Side-chain changes in a nanobody against a DUF2493 domain-containing protein

The starting design is a 116-residue nanobody: EVQLVESGGGLVQPGRSLTLSCAASGFSSNILDPGWYRQAPGKQRELVAAIDIGETDYADSVKGRFTISRDNAKNSIYLQMNSLRPEDTALYYCAAQMGFYYEEYWGQGTQVTVSS

Its target is a DUF2493 domain-containing protein, possibly just one domain of it: MKLGIVGSRRRHSFEDGELIKKKILELKPSMIISGGCYLGADKFAEDFARELGIPITIFYPKLREGKKYTQEEIREAMYERNRQIAYESDHLIALVVPDRKGGTENTIGYFKRHGMGEDDLEIL

Co-folded model of the target and the binder:
């Protein structure tokens, strides 16, 4: 089972990390899917995948080295990266914030549209 | 070599303003997922402000007082800090990811001290 892990950069406490670790240990995924952000759920996913010896696939925005992009081009690349995370994941864990805004909500939206059941999505 | 360098910190009185700047050098790529973070002695580093897919995101403690912005032509990230309070005293870091390999970079930090 491929476990997607996403979340807001506002969710980066030690306690948030322990929530993610607990879920990884409970679900025992064969692979972790992450978006490569340097803080929050993505960082927790990378750290615990390494610690626990679980394979990880990281989807990056397709932005070429040495090229400058418009804001719209960057947004589109990041949305496509979020879609890839959602479509590759069999189960999705999302660390959200009360205002329910930002890129994590975009990934959740793609996951729901992919035809996954409500039991495959866990909001933390 | 790729570097993020913060500037603009200092000692100021409560109620005053400061502007922090973060300059990226060594690459011509766009700055991705830029953010400002702070760490006070004995506390965990916390997010202050970030840009996430064209939207700004702020810690609750700074909403309405701080504004993050960016200048893509200069590869620079700014933090306008208004109505400063003693609890804003911290070492402020900028962070971002750049390039095809999405390498993370952190600045060395700039100290902001708010005290009478």
């Amino acid at each position: 089972m491929k476990l997607g892990i996403v979340g807001s950069r506002r969710r980066h406490s030690f306690e948030d990390g322990e929530l993610i670790k607990k879920k990884i240990l409970e679900l025992k995924p064969s692979m972790i899917i992450s978006g490569g952000c340097y803080l929050g759920a993505d960082k927790f996913a990378e750290d615990f995948a390494r610690e626990l010896g679980i394979p990880i696939t990281i989807f990056y925005p397709k932005l070429r080295e040495g090229k400058k992009y418009t804001q719209e081009e960057i947004r589109e690349a990041m949305y496509e990266r979020n879609r890839q995370i959602a479509y590759e994941s069999d189960h999705l864990i999302a660390l959200v914030v009360p205002d329910r805004k930002g890129g994590t909500e975009n990934t959740i939206g793609y996951f729901k549209r992919h035809g996954m059941g409500e039991d495959d999505l866990e909001i933390l | 070599e790729v570097q993020l360098v913060e500037s603009g910190g200092g000692l100021v009185q409560p109620g005053r303003s400061l502007t922090l700047s973060c300059a990226a050098s060594g690459f011509s790529s766009n700055i991705l997922d830029p953010g400002w973070y702070r760490q006070a002695p004995g506390k965990q580093r916390e997010l202050v402000a970030a840009i996430d897919i064209g939207e700004t995101d702020y810690a609750d403690s700074v909403k309405g007082r701080f504004t993050i912005s960016r200048d893509n032509a200069k590869n620079s990230i700014y933090l306008q800090m208004n109505s400063l309070r003693p609890e804003d005293t911290a070492l402020y870091y900028c962070a971002a990811q750049m390039g095809f390999y999405y390498e993370e970079y952190w600045g060395q930090g700039t100290q902001v001290t708010v005290s009478s």

All structures and outcomes here are computed predictions, with no binding measured. Residues are numbered sequentially along each chain, not by an antibody scheme.

In the starting model, CDR1 rests Asn30 and Leu32 against target Ile74 and its surroundings. CDR2 lays Ile53 on a target helix and pairs Asp57 with target Arg10. CDR3 reaches the target loop from Tyr60 to Glu65, and joins framework Tyr37 and Trp106 around target Tyr38. This design is the current lead at the outset.

1. The Ser29Gly, Pro34Ala and Glu104Ala variant is predicted to bind less strongly than the current lead. In the lead, Ser29 hydrogen-bonds to the backbone of target Gly66, Glu104 rests on target Tyr38, and Pro34 only grazes the target. The variant cannot be placed reliably, so the cause is unclear, and it is set aside.

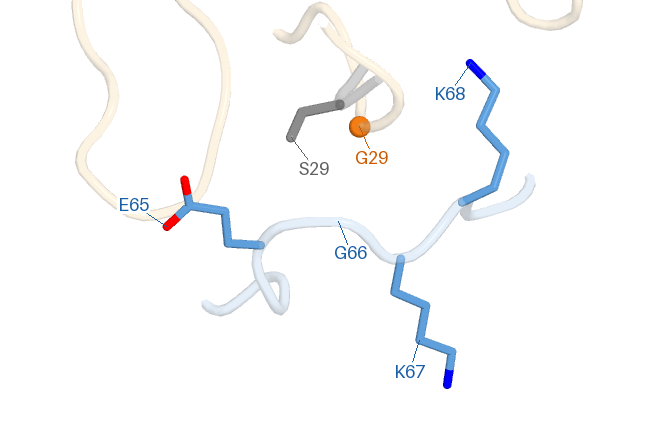
Ser29Gly beside target Glu65 to Lys68, with the old side chain gray, the new one orange and target residues blue. Each close-up shows one of several predicted models, with close polar atoms joined by dashes; the text goes by what most predictions agree on, which may be fewer bonds.

2. As a variant of the current lead, the Ser29Gln, Ile53Val and Glu104Tyr design is a weaker predicted binder. Valine shortens a side chain that lies against target Arg75, Met78 and Tyr79, while the other substitutions add bulk near target Gly66 and Tyr38. Either change might spoil the fit, but no dependable pose emerges.

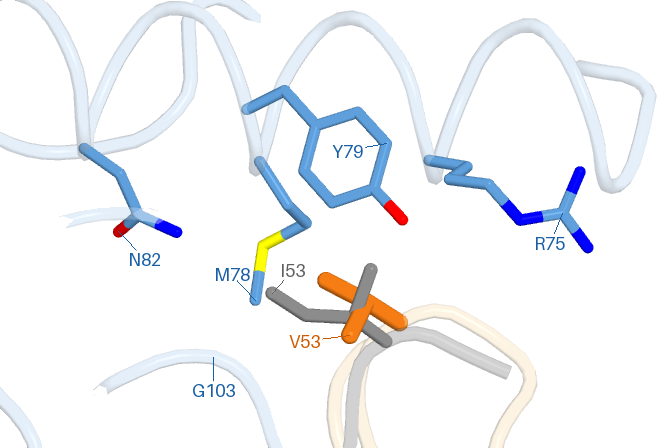
Ile53Val with target Arg75, Met78 and Tyr79.

3. Taken together, Phe27Leu, Ser28Thr and Asp57Ile may well leave predicted binding about as tight as that of the current lead, which stays. Binder position 27 has no steady contact either way. Thr28 gains hydrogen bonds to target Glu65, Gly66 and Lys67, while binder Ser29 loses its own. Ile57 still touches target Arg10 but cannot form the salt bridge. Gains and losses plausibly cancel.

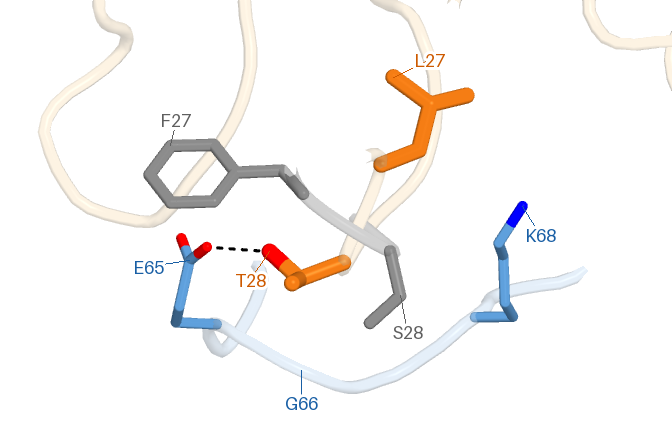
Ser28Thr and Phe27Leu with target Glu65, Gly66 and Lys68.

4. With the current lead as the baseline, Leu32His and Phe100Arg sharply lower predicted affinity. Leu32 sits against target Leu63, Ile74 and Met78, a hydrophobic patch that probably suits polar histidine poorly. Phe100 hydrogen-bonds through its backbone to target Glu65. The variant's placement is too uncertain to separate the effects.

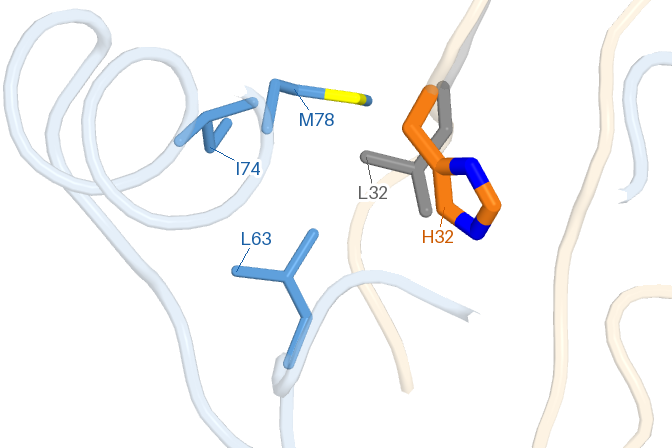
Leu32His with target Leu63, Ile74 and Met78.

5. It seems from the model that the Asn30Gln and Leu32Ile variant binds less strongly than the current lead. Asn30 fits against target Lys68, Tyr69 and Ile74 and hydrogen-bonds to the Tyr69 backbone. Both substitutions conserve chemistry, so length or branching may matter here, though there is no reliable structure to show it.

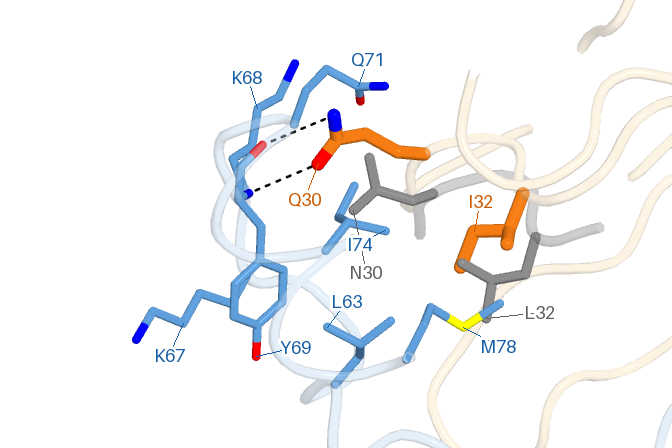
Asn30Gln and Leu32Ile with target Leu63, Lys68, Tyr69 and Ile74.

6. Given Asp52Lys, Glu55Leu and Phe100Trp, the model expects greatly diminished binding. In the lead, Asp52 hydrogen-bonds to the backbone of target Gly103, Glu55 brushes target Lys101, and Phe100 bonds to target Glu65. The new contacts are unresolved, but removing acids and adding lysine near a basic surface is plausibly unfavorable.

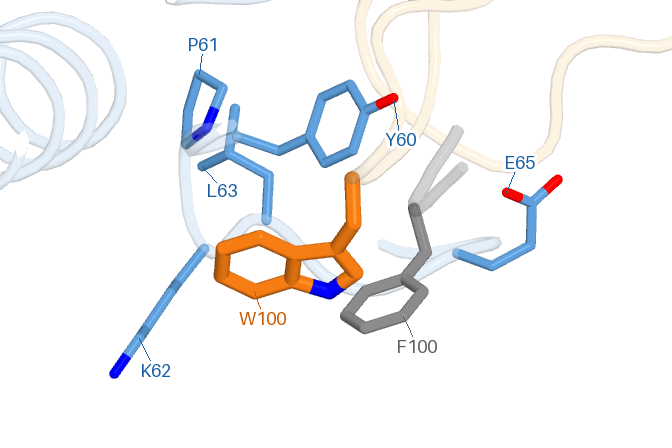
Phe100Trp, laid onto the earlier design's pose, with target Tyr60, Lys62, Leu63 and Glu65.

7. The Ser28Thr and Gly54Leu variant is predicted to bind more strongly than the current lead, and replaces it. Binder position 28 remains peripheral. Where Gly54 hardly reaches the target, Leu54 meets the ring of target Tyr79. Binder Asp52 gains a salt bridge to target Arg9, although backbone hydrogen bonds to that arginine disappear. Added hydrophobic contact is a reasonable explanation, but neither substitution is tested alone.

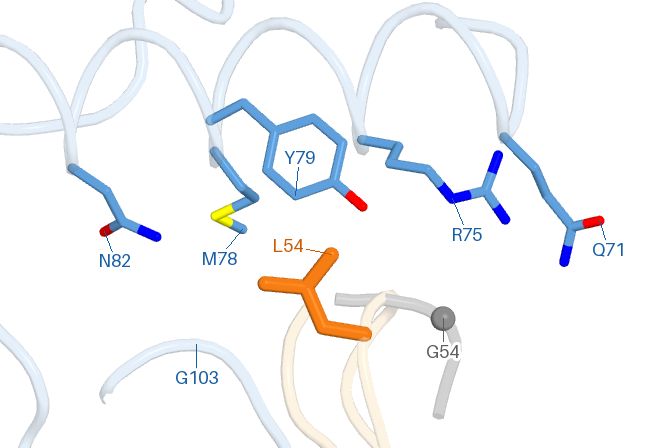
Gly54Leu with target Gln71, Arg75, Met78 and Tyr79.

8. As a variant of the current lead, the Leu54Gln, Glu55Thr and Ala96Trp design is a far weaker predicted binder. It makes the partner of target Tyr79 polar, shortens a glutamate that now bonds to the backbone of target Gly103, and puts a large ring near target Tyr38. Without a trustworthy pose, any of these could be responsible.

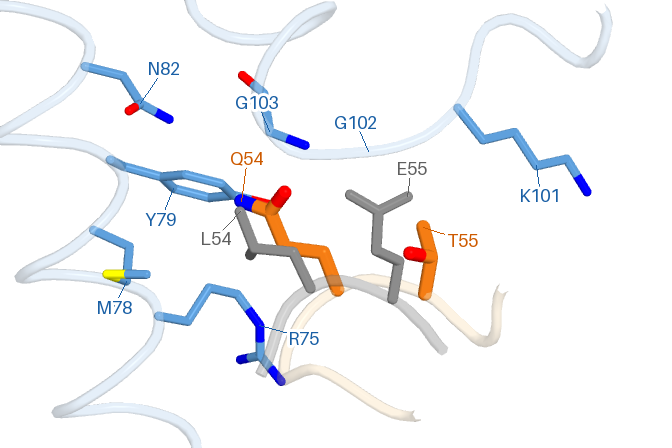
Leu54Gln and Glu55Thr with target Tyr79, Gly102 and Gly103.

9. The Leu32Gln and Glu55Thr variant may well bind far less tightly than the current lead, according to the prediction. In the lead, Leu32 touches target Leu63 and Ile74, and Glu55 lies along target Gly102 and Gly103. The variant finds no convincing placement, perhaps because it gives up both hydrophobic surface and an acid.

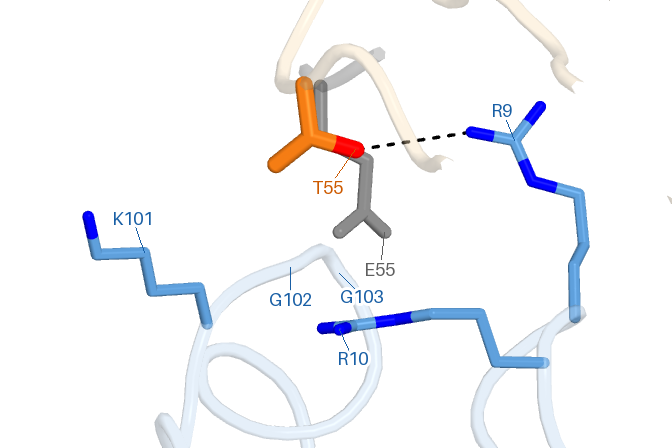
Glu55Thr with target Arg9, Arg10 and Lys101 to Gly103.

10. Against the current lead, Leu54Ile and Phe100Ile lower predicted affinity. Ile54 keeps target Tyr79 and adds Met78 and Gly103. Ile100 leans on target Arg64, whereas Phe100 touches target Lys62 and makes backbone hydrogen bonds to Leu63 and Glu65. A β-branched residue may disturb that backbone pairing, at a cost the added contacts do not repay.

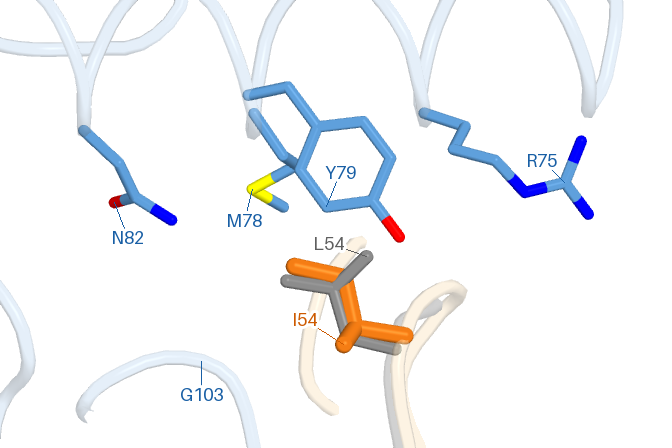
Leu54Ile with target Met78, Tyr79 and Gly103.

11. It seems from the model that the Asn30Asp and Phe100Val variant binds much less strongly than the current lead. Aspartate keeps the shape of Asn30 beside target Lys68 and Tyr69 but adds charge, and valine removes the ring beside target Lys62. No reliable pose is available to explain the loss.

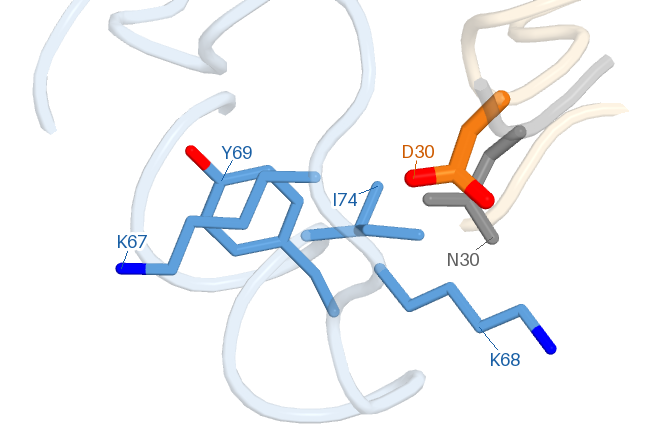
Asn30Asp with target Lys67, Lys68, Tyr69 and Ile74.

12. Given Ser29Gly and Glu104Ala, the model expects improved binding, and this becomes the current lead. Gly29 gives up the hydrogen bond to target Gly66, Ala104 still touches target Tyr38, and binder Ala50 now meets target Arg9. These contacts do not clearly explain the gain. Both substitutions also appear in design 1, so that loss may reflect Pro34Ala or the earlier background.

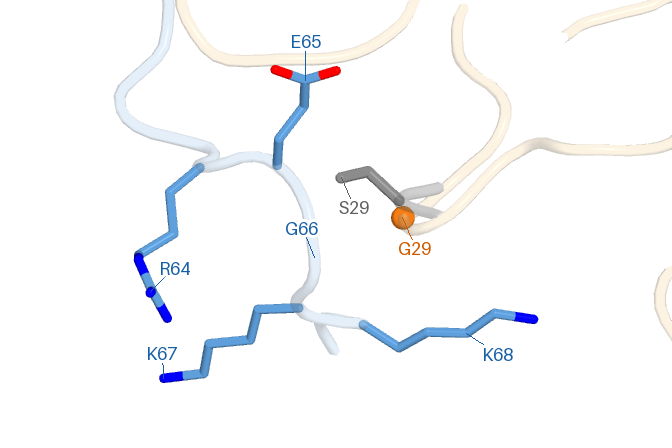
Ser29Gly with target Arg64 to Lys68.

13. The Thr28Ser and Asn30Gln variant is predicted to bind far less strongly than the current lead. Ser28 gains a hydrogen bond to target Glu65. Gln30 keeps the bond to the target Tyr69 backbone but no longer nestles against Tyr69 and Ile74. As in design 5, glutamine may be too long for this site.

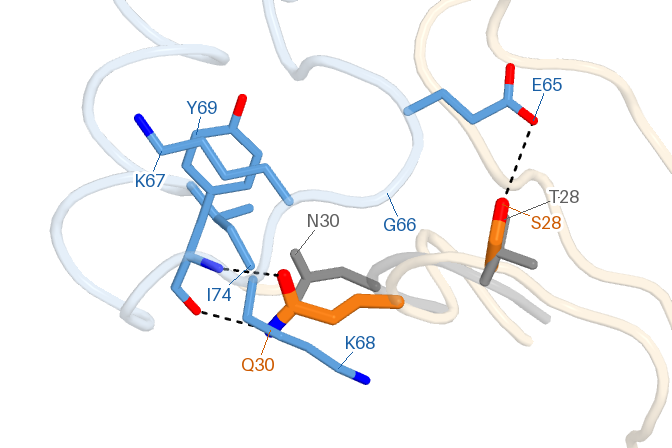
Asn30Gln and Thr28Ser with target Glu65, Lys68, Tyr69 and Ile74.

14. As a variant of the current lead, the Asp52Gln, Ile53Asp and Gln97Val design is a far weaker predicted binder. Neutral Gln52 loses the salt bridge to target Arg9. Asp53 leaves target Gln71, Ile74 and Arg75 and sets a charge against Met78 and Tyr79. Val97 retains contact with target Tyr38, so the CDR2 changes look the likelier causes.

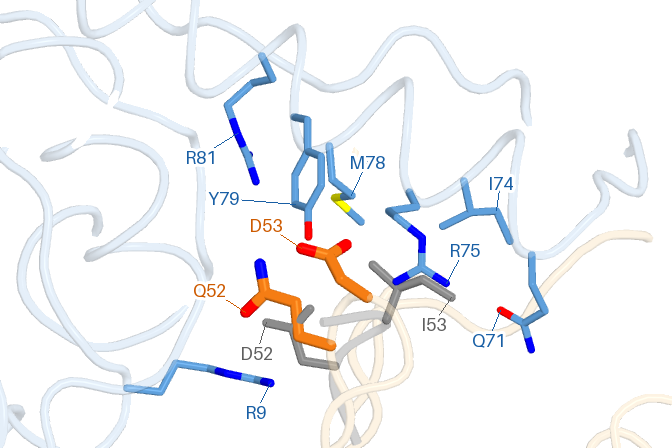
Ile53Asp and Asp52Gln with target Arg9, Arg75, Met78 and Tyr79.

15. Taken together, Asn30Asp, Ile53Ala and Gly99Ser may well give tighter predicted binding, and the design becomes the current lead. Asp30 preserves the asparagine's contacts, and its charge may complement target Lys68. Ala53 touches less of the helix but forms a backbone hydrogen bond to target Arg75, while binder Asp52 and Leu54 gain contact with target Met78. Ser99 settles on target Leu63, which glycine only skims. The credit cannot be divided, though the result casts suspicion on Phe100Val in design 11.

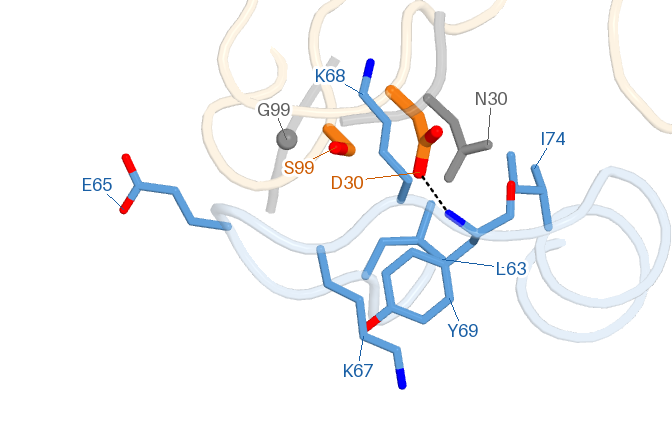
Asn30Asp and Gly99Ser with target Leu63, Glu65, Lys68 and Tyr69.

16. With the current lead as the baseline, Asp30Leu and Ala50Asp greatly lower predicted affinity. Leu30 touches target Leu63 and Ile74 but abandons Lys68 and the Tyr69 backbone bond, and binder Leu32 loses target Ile74. Asp50 turns a simple contact with target Arg9 into a salt bridge, which apparently does not compensate.

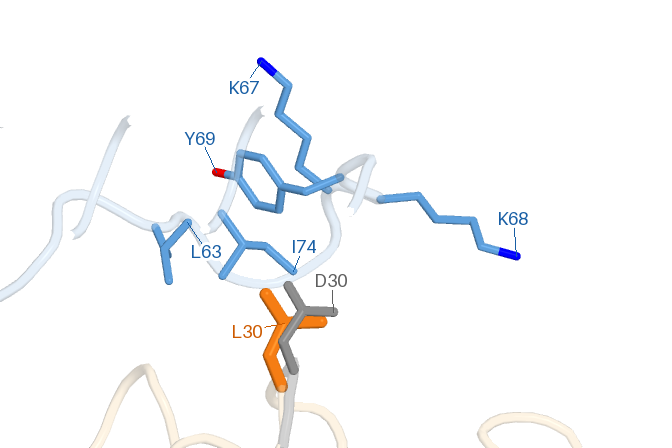
Asp30Leu with target Leu63, Lys68, Tyr69 and Ile74.

The best overall is design 15, which carries Ser28Thr, Ser29Gly, Asn30Asp, Ile53Ala, Gly54Leu, Gly99Ser and Glu104Ala. It is predicted to bind far better than the start, with moderate confidence in the modelled interface.

Its sequence is: EVQLVESGGGLVQPGRSLTLSCAASGFTGDILDPGWYRQAPGKQRELVAAIDALETDYADSVKGRFTISRDNAKNSIYLQMNSLRPEDTALYYCAAQMSFYYEAYWGQGTQVTVSS

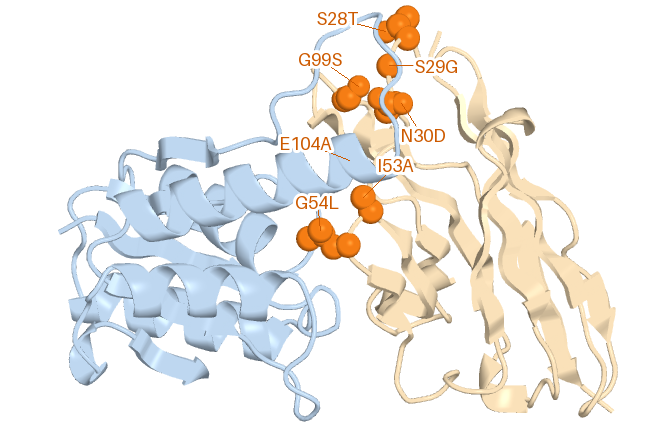
The final complex, with the target pale blue, the binder pale orange and side chains that differ from the start as orange spheres.

Because every design changes several residues, this target's preferences are inferences. In CDR1, the predictions favor a short polar residue at binder position 30, aspartate or asparagine, bonded to the target Tyr69 backbone, and leucine at 32 against target Leu63 and Ile74. In CDR2, they favor a small residue at 53 beside leucine at 54 on the target helix bearing Met78 and Tyr79. Binder Asp52 and Asp57 supply acids for the target's Arg9 and Arg10 patch, though Asp57 appears replaceable, and binder Glu55 reaches the target Gly103 backbone.

The favored CDR3 keeps Phe100 and Tyr102 along the target loop from Tyr60 to Glu65. Binder Tyr37, Ala95, Gln97 and Trp106 enclose target Tyr38, where alanine suffices at binder position 104. The predictions disfavor designs with glutamine or leucine at binder position 30, replacements for Leu32, Leu54 or Phe100, an acid at 53, or loss of the acids at 52 and 55.